The target was a bacterial BrnT family toxin with the sequence: MQFEWDDNKAKRNERKHRVSFSEAMTSFYDPRQVAFYDVDHSNDEDRDLLLGHSSQGRLLLVSYTLRGNTIRIISARRATRQEEKDYARGI

The starting binder was a nanobody (VHH), numbered sequentially along its chain: QWQLVESGGGLVQAGGSLRLSCTASGFTGSVFTWGWYRQTAGNEREWVAFINHFGFPFYADSVKGRFTISRDNAKNTVYLQMNSLKPEDTAVYYCAAKPVSSFSASWGQGTPVTVSS

Structure prediction before any mutation:
Amino acid sequence: MQFEWDDNKAKRNERKHRVSFSEAMTSFYDPRQVAFYDVDHSNDEDRDLLLGHSSQGRLLLVSYTLRGNTIRIISARRATRQEEKDYARGI
Amino acid sequence: QWQLVESGGGLVQAGGSLRLSCTASGFTGSVFTWGWYRQTAGNEREWVAFINHFGFPFYADSVKGRFTISRDNAKNTVYLQMNSLKPEDTAVYYCAAKPVSSFSASWGQGTPVTVSS
Repeated sequence: MQFEWDDNKAKRNERKHRVSFSEAMTSFYDPRQVAFYDVDHSNDEDRDLLLGHSSQGRLLLVSYTLRGNTIRIISARRATRQEEKDYARGI
Repeated sequence: QWQLVESGGGLVQAGGSLRLSCTASGFTGSVFTWGWYRQTAGNEREWVAFINHFGFPFYADSVKGRFTISRDNAKNTVYLQMNSLKPEDTAVYYCAAKPVSSFSASWGQGTPVTVSS
């Protein structure tokens, strides 16, 4: 998988959420990952949400868009308690 | 409602190959994750392989290097190429599909595979 992001957005996201985009990209390797359409997105490009465990073992919600074969990471945060419950009900 | 239709199972000698197929018939959405499981008599279903929306494959250790999962999004179909088959691979193989926005998989009815020694 190929990843890209805006470095300034990555710095702001890490300050705000304590999640680096380098960690966030590892959530895309969780075999139990789940995806959603982002219903609260702005008027920008289509955005999707991925819920998956990072290589550090924490559950992240990652906002991304797919540009050809490249995944563009837009934002990332730790999962809420409700999202953890929803994830645990999966396969 | 849509359903998963598996095919390609059968009887094969050890060392042989089979290619399983599974199609999401009547599905209008996007499948995020496809998977293959297998089950022997008296045991729980065992995970074999997954492939995510981005085309990245995941394998159980017991099949790495012998099995290859792939997907064709245009056909809503997943494949499992099984090479160097062993008698231990004898099982009923189940296709699973997890659509976008679903936490639960849907399952096929299974296709039996028998590997004779």

All structures, and all judgements of whether a mutation strengthened, weakened or maintained binding, were computed rather than measured.

The first variant, F54E+F103L, was predicted to be a far looser binder than the starting sequence. Binder F54 in CDR2 had rested against target M1, F28, Y64, L66 and I71, and binder F103 in CDR3 against target V34, F36, L51, D86 and Y87. The variant could not be placed reliably. A charge in the first hydrophobic patch and a smaller side chain in the second may both have contributed.

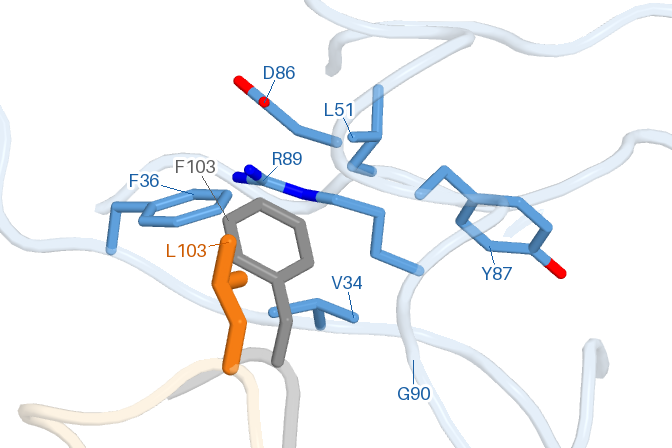
F103L laid onto the earlier pose, with the old side chain gray, the new one orange and target residues, including V34, F36 and Y87, blue. Dashes in these pictures mark polar contacts in a single prediction; the text counts only contacts that most of the models share.

F56L+S104H was predicted to enhance affinity and became the parent sequence, the best design so far and the basis for further mutation. Binder L56 kept the contacts of the phenylalanine with target M1 and Y29. Whereas binder S104 had only grazed target R89, histidine lay against it and hydrogen-bonded to its backbone. Elsewhere, binder F32 reached target L50 and binder F103 gained a backbone hydrogen bond with target I91, which binder K98 no longer touched. Neither mutation could be credited alone.

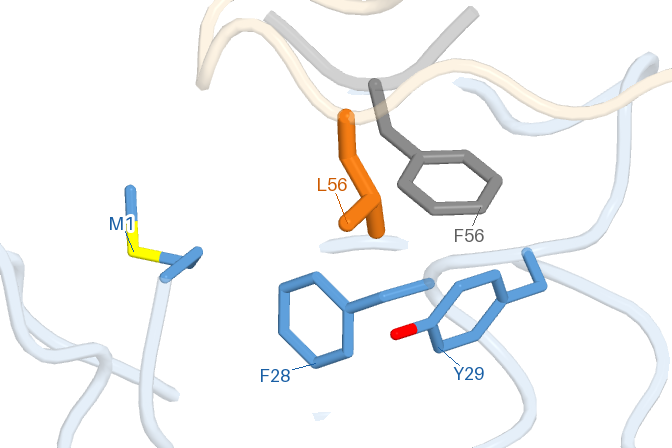
F56L beside target M1, F28 and Y29.

For F32H+H104S, predicted affinity was severely compromised. No dependable pose remained to show the fate of the contacts of binder F32 in CDR1 with target Q33, A35 and L50, or of binder H104 with target R89. Since the starting design had accommodated S104, the more polar ring at position 32 was the likelier cause.

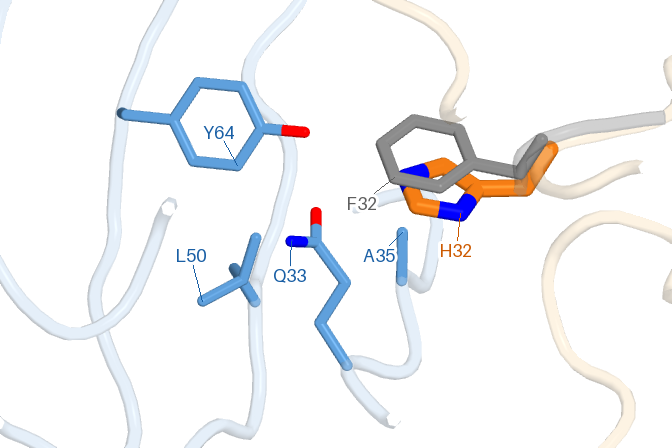
F32H with target Q33, A35, L50 and Y64.

With L56A+F58Y, the modelled binder was much looser than the parent sequence. Binder L56 had contacted target M1 and Y29, and binder F58 had also leaned on Y29. Alanine would cover less of this surface, and the tyrosine hydroxyl would need room and a partner, but the variant's placement was too uncertain to distinguish these explanations.

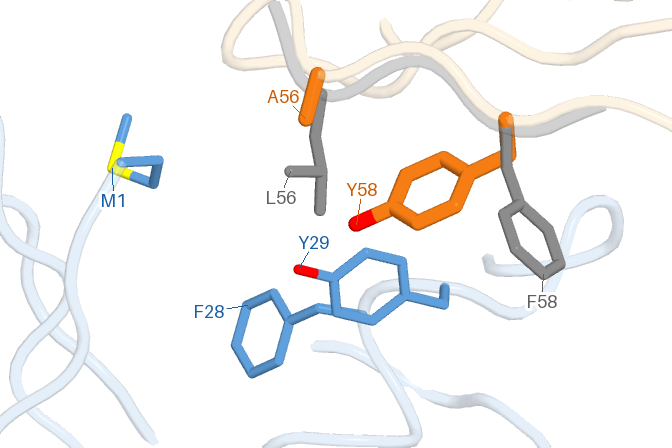
L56A+F58Y superimposed on the earlier pose, near target M1, F28 and Y29.

Compared with the parent sequence, S101H+H104S was predicted to raise affinity, and both mutations were carried forward. Binder H101 retained the backbone hydrogen bond with target A35 and extended the packing at this position from target F36 to Y37, as a ring beside aromatic residues plausibly could. The return to serine at binder position 104 gave up the hydrogen bond to target R89, which was evidently dispensable in this setting.

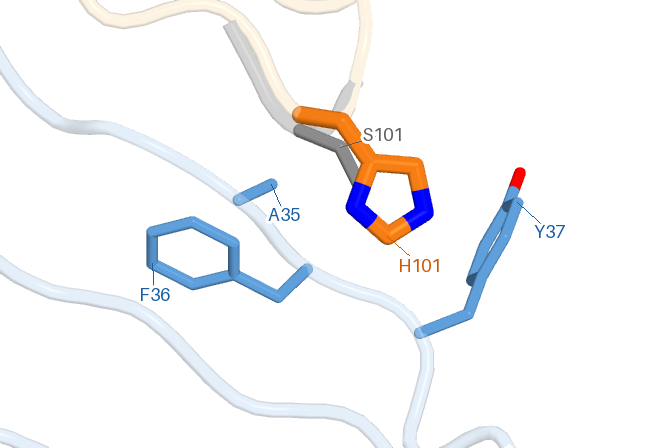
S101H alongside target A35, F36 and Y37.

The computed affinity of S102V+F103V was greatly impaired. Binder S102 had scarcely met target V34, whereas binder F103 had occupied the patch around target F36, L51 and Y87. No credible complex emerged, but short, branched valine probably could not reach across the surface that the ring had covered.

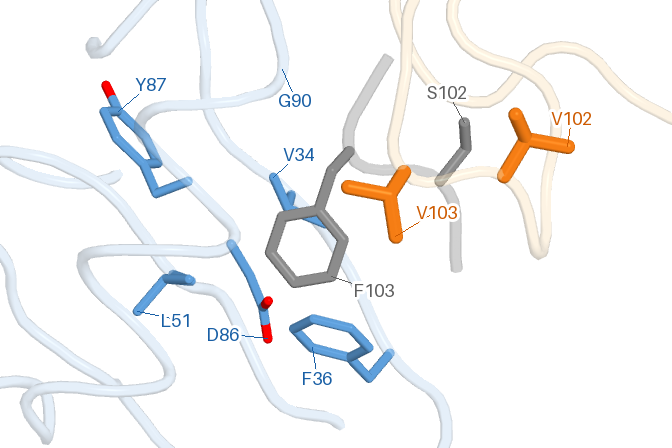
S102V+F103V overlaid on the earlier pose, with target V34, F36, L51 and Y87.

F58N+A105S gave a binder predicted to be far tighter, and it became the parent sequence. Binder N58 exchanged ring packing against target Y29 for a hydrogen bond to that residue's backbone. Binder S105 hydrogen-bonded to the backbone of target I91, which alanine had only brushed. Target Q33 also gained packing from binder F50 and a hydrogen bond to its backbone from binder K98. Small polar residues appeared to suit these accessible backbone groups, although the two contributions were not separated.

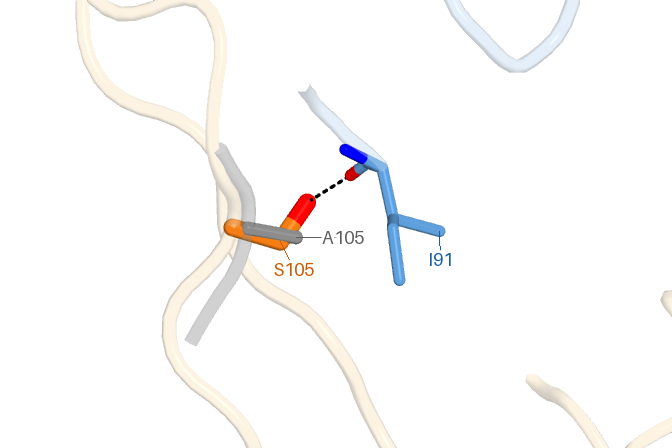
A105S next to target I91.

H101G+S105A was predicted to leave affinity about the same, so the parent sequence was retained. Binder G101 lost the packing against target F36 and Y37 but kept the bond to target A35, which required no side chain. Binder A105 lost the hydrogen bonding to target I91. The contacts did not explain why these losses cost so little. Unless the mutations offset each other, the result suggested that F58N had mattered more than A105S in the preceding gain.

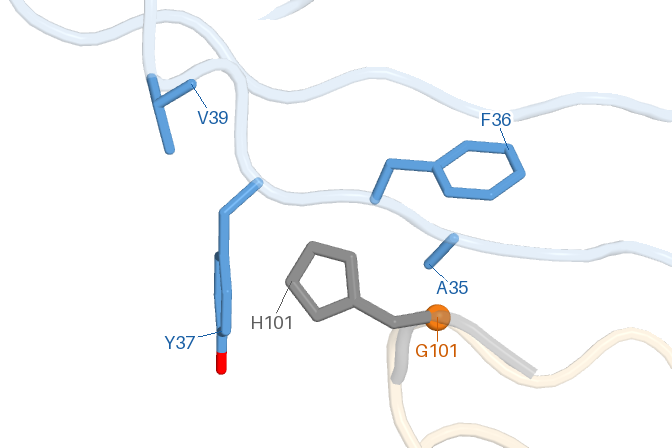
H101G beside target A35, F36, Y37 and V39.

Predicted affinity for F54L+V100F was compromised. Binder L54 still met target F28, Y64, L66 and I71 but no longer reached M1, while binder F100 added target A35 to the contacts of valine with F36 and Y37. Binder H53 gained a hydrogen bond to target Y64, and binder F32 lost target L50. Less complete filling at position 54 may have outweighed the new contacts, though a cost from V100F could not be excluded.

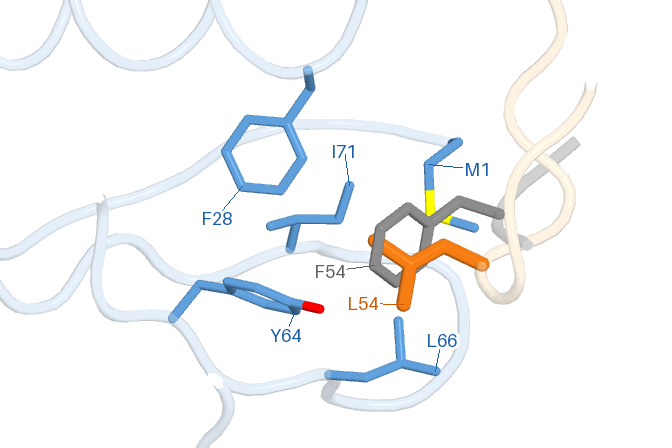
F54L among target M1, F28, Y64, L66 and I71.

The K98D+S102F variant was expected to bind far more loosely than the parent sequence. Binder K98 had donated hydrogen bonds to the backbone of target R32 and Q33, a role that short, negatively charged aspartate could not fill. Phenylalanine also added bulk at binder position 102, on the fringe of target V34. Without a trustworthy pose, either explanation remained an inference.

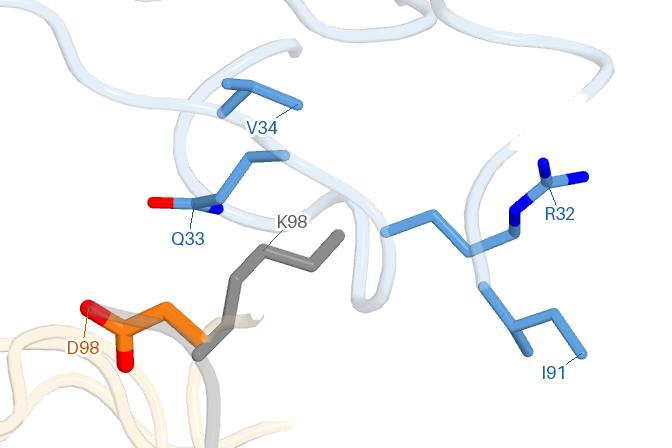
K98D placed on the earlier pose, with target R32, Q33, V34 and I91.

F54L+H101L was predicted to reduce affinity sharply. Binder L54 again lost target M1, and binder L101 kept target F36 but lost both Y37 and the backbone bond with A35. Among other rearrangements, binder N52 lost its hydrogen bond to target F28, while binder H53 gained one to target Y64. Serine, histidine and glycine at position 101 had all preserved the A35 bond, so its loss might explain why this variant fared worse than F54L+V100F.

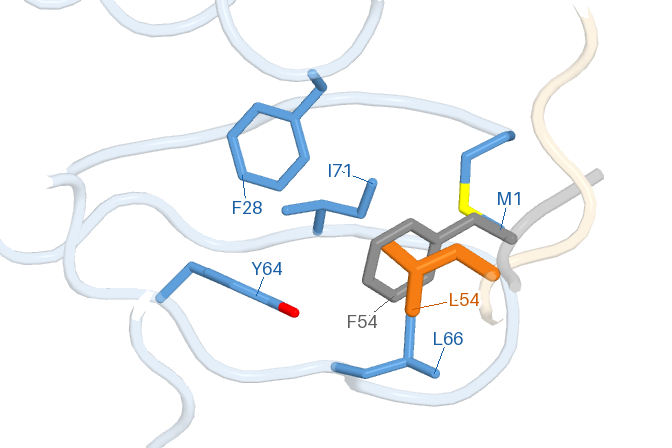
F54L surrounded by target M1, F28, Y64, L66 and I71.

For F54W+S102I, modelled affinity was heavily diminished, and the binder's position could not be established. Tryptophan may have been too large for the site that binder F54 occupied between target M1, F28, Y64, L66 and I71. Alternatively, branched isoleucine could have disturbed CDR3, although binder S102 itself had made little contact with target V34.

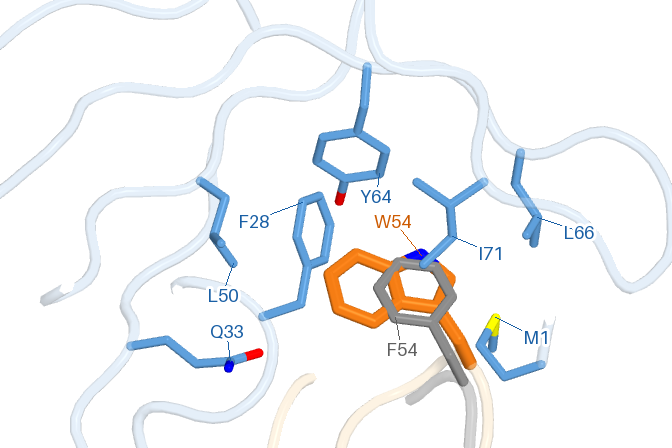
F54W with target residues including M1, F28, Y64, L66 and I71.

F50T+F103M produced a much weaker predicted binder, with a shifted pose. Binder F50 had spanned target Y29, D30, P31 and Q33, whereas threonine merely skimmed P31. Binder M103 left the phenylalanine's site for target Y37 and V39, losing the backbone bond with target I91. Binder T33 and K98 now touched I91, and framework W47 lost target P31. Removing both rings plausibly deprived the nanobody of the anchors that had set its orientation.

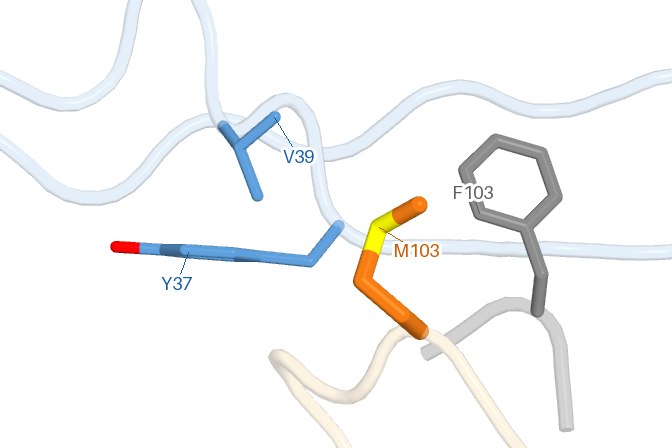
F103M near target Y37 and V39, with the old binder laid onto the new pose.

Relative to the parent sequence, S102F+F103L was predicted to lower affinity greatly. Binder F102, despite its size, engaged target V34 no more than serine had. Binder L103 retained only target D86, losing V34, F36, L51 and Y87, and the hydrogen bonds from binder positions 103 and 105 to target I91 disappeared. Hydrophobicity alone therefore seemed insufficient at position 103, where the flat ring may also have held the loop against the target's C-terminus.

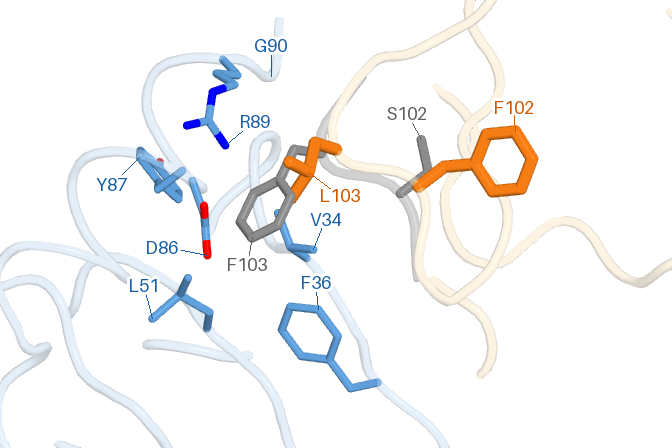
S102F+F103L with target residues including V34, F36, L51, D86 and Y87.

The expected affinity of F54L+L56I was reduced. Binder L54 once more fell short of target M1, while binder I56 kept target M1 and Y29 and exchanged F3 for F28. As in every F54L variant, binder F32 lost target L50 and binder H53 bonded to target Y64. This recurrence pointed toward leucine as an incomplete substitute at position 54, although it was never tested alone.

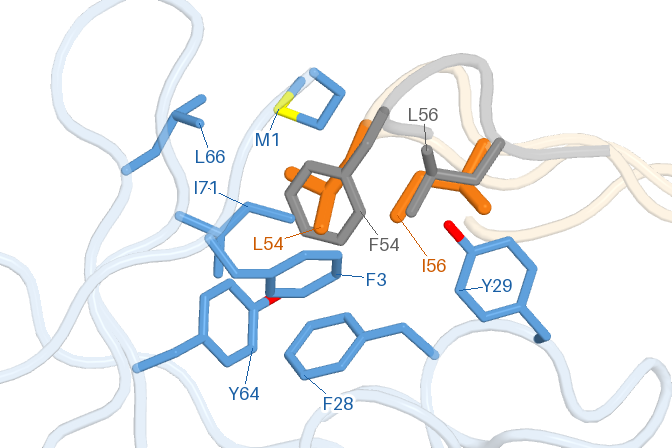
F54L+L56I amid target M1, F3, F28, Y29, Y64, L66 and I71.

With F54E+K98L, the binder was computed to be far looser than the parent sequence and had no well-defined pose. Glutamate brought charge to the binder position facing target F28, L66 and I71, while leucine removed the amine that had bonded to the backbone of target R32 and Q33. Each side chain was probably mismatched to its surroundings.

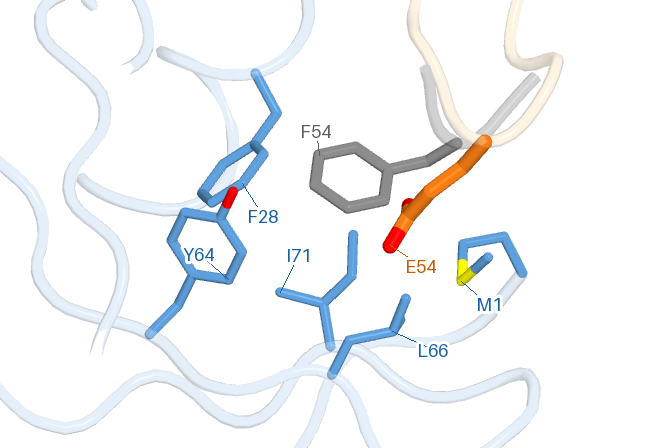
F54E mapped onto the earlier pose, with target M1, F28, Y64, L66 and I71.

The best design overall carried F56L+F58N+S101H+A105S. Its interface was modelled with confidence, and it was predicted to bind far better than the starting nanobody. Its sequence was: QWQLVESGGGLVQAGGSLRLSCTASGFTGSVFTWGWYRQTAGNEREWVAFINHFGLPNYADSVKGRFTISRDNAKNTVYLQMNSLKPEDTAVYYCAAKPVHSFSSSWGQGTPVTVSS

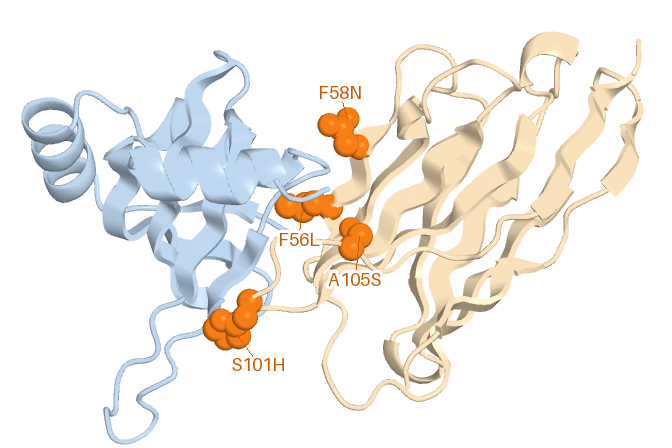
The whole final complex, with the target pale blue, the binder pale orange and the side chains that differ from the start as orange spheres.

Taken together, the predictions favored phenylalanine at binder positions 54 and 103, the former against target M1, F28, Y64, L66 and I71, and the latter against target V34, F36, L51, D86 and Y87. Every variant that replaced either ring ranked lower, though each also carried a second mutation. Supporting hydrophobic contacts came from binder F32 near target A35 and L50, binder F50 over target P31, binder L56 beside target M1, F3 and Y29, and binder V100 against target F36 and Y37.

Around these contacts, the predictions favored hydrogen bonds to the target's backbone, from binder N58 to target Y29, from binder K98 to target R32 and Q33, and from the binder's main chain at position 101 to target A35. Histidine at 101 with serine at 105 fared about as well as glycine with alanine, and position 104 accepted serine or histidine. The models argued against charge or a change of size at position 54, non-aromatic residues at 103, loss of the lysine at 98 and leucine at 101. With less certainty, they also disfavored more polar residues at 32 and 50, truncation at 56 and bulkier hydrophobic residues at 102.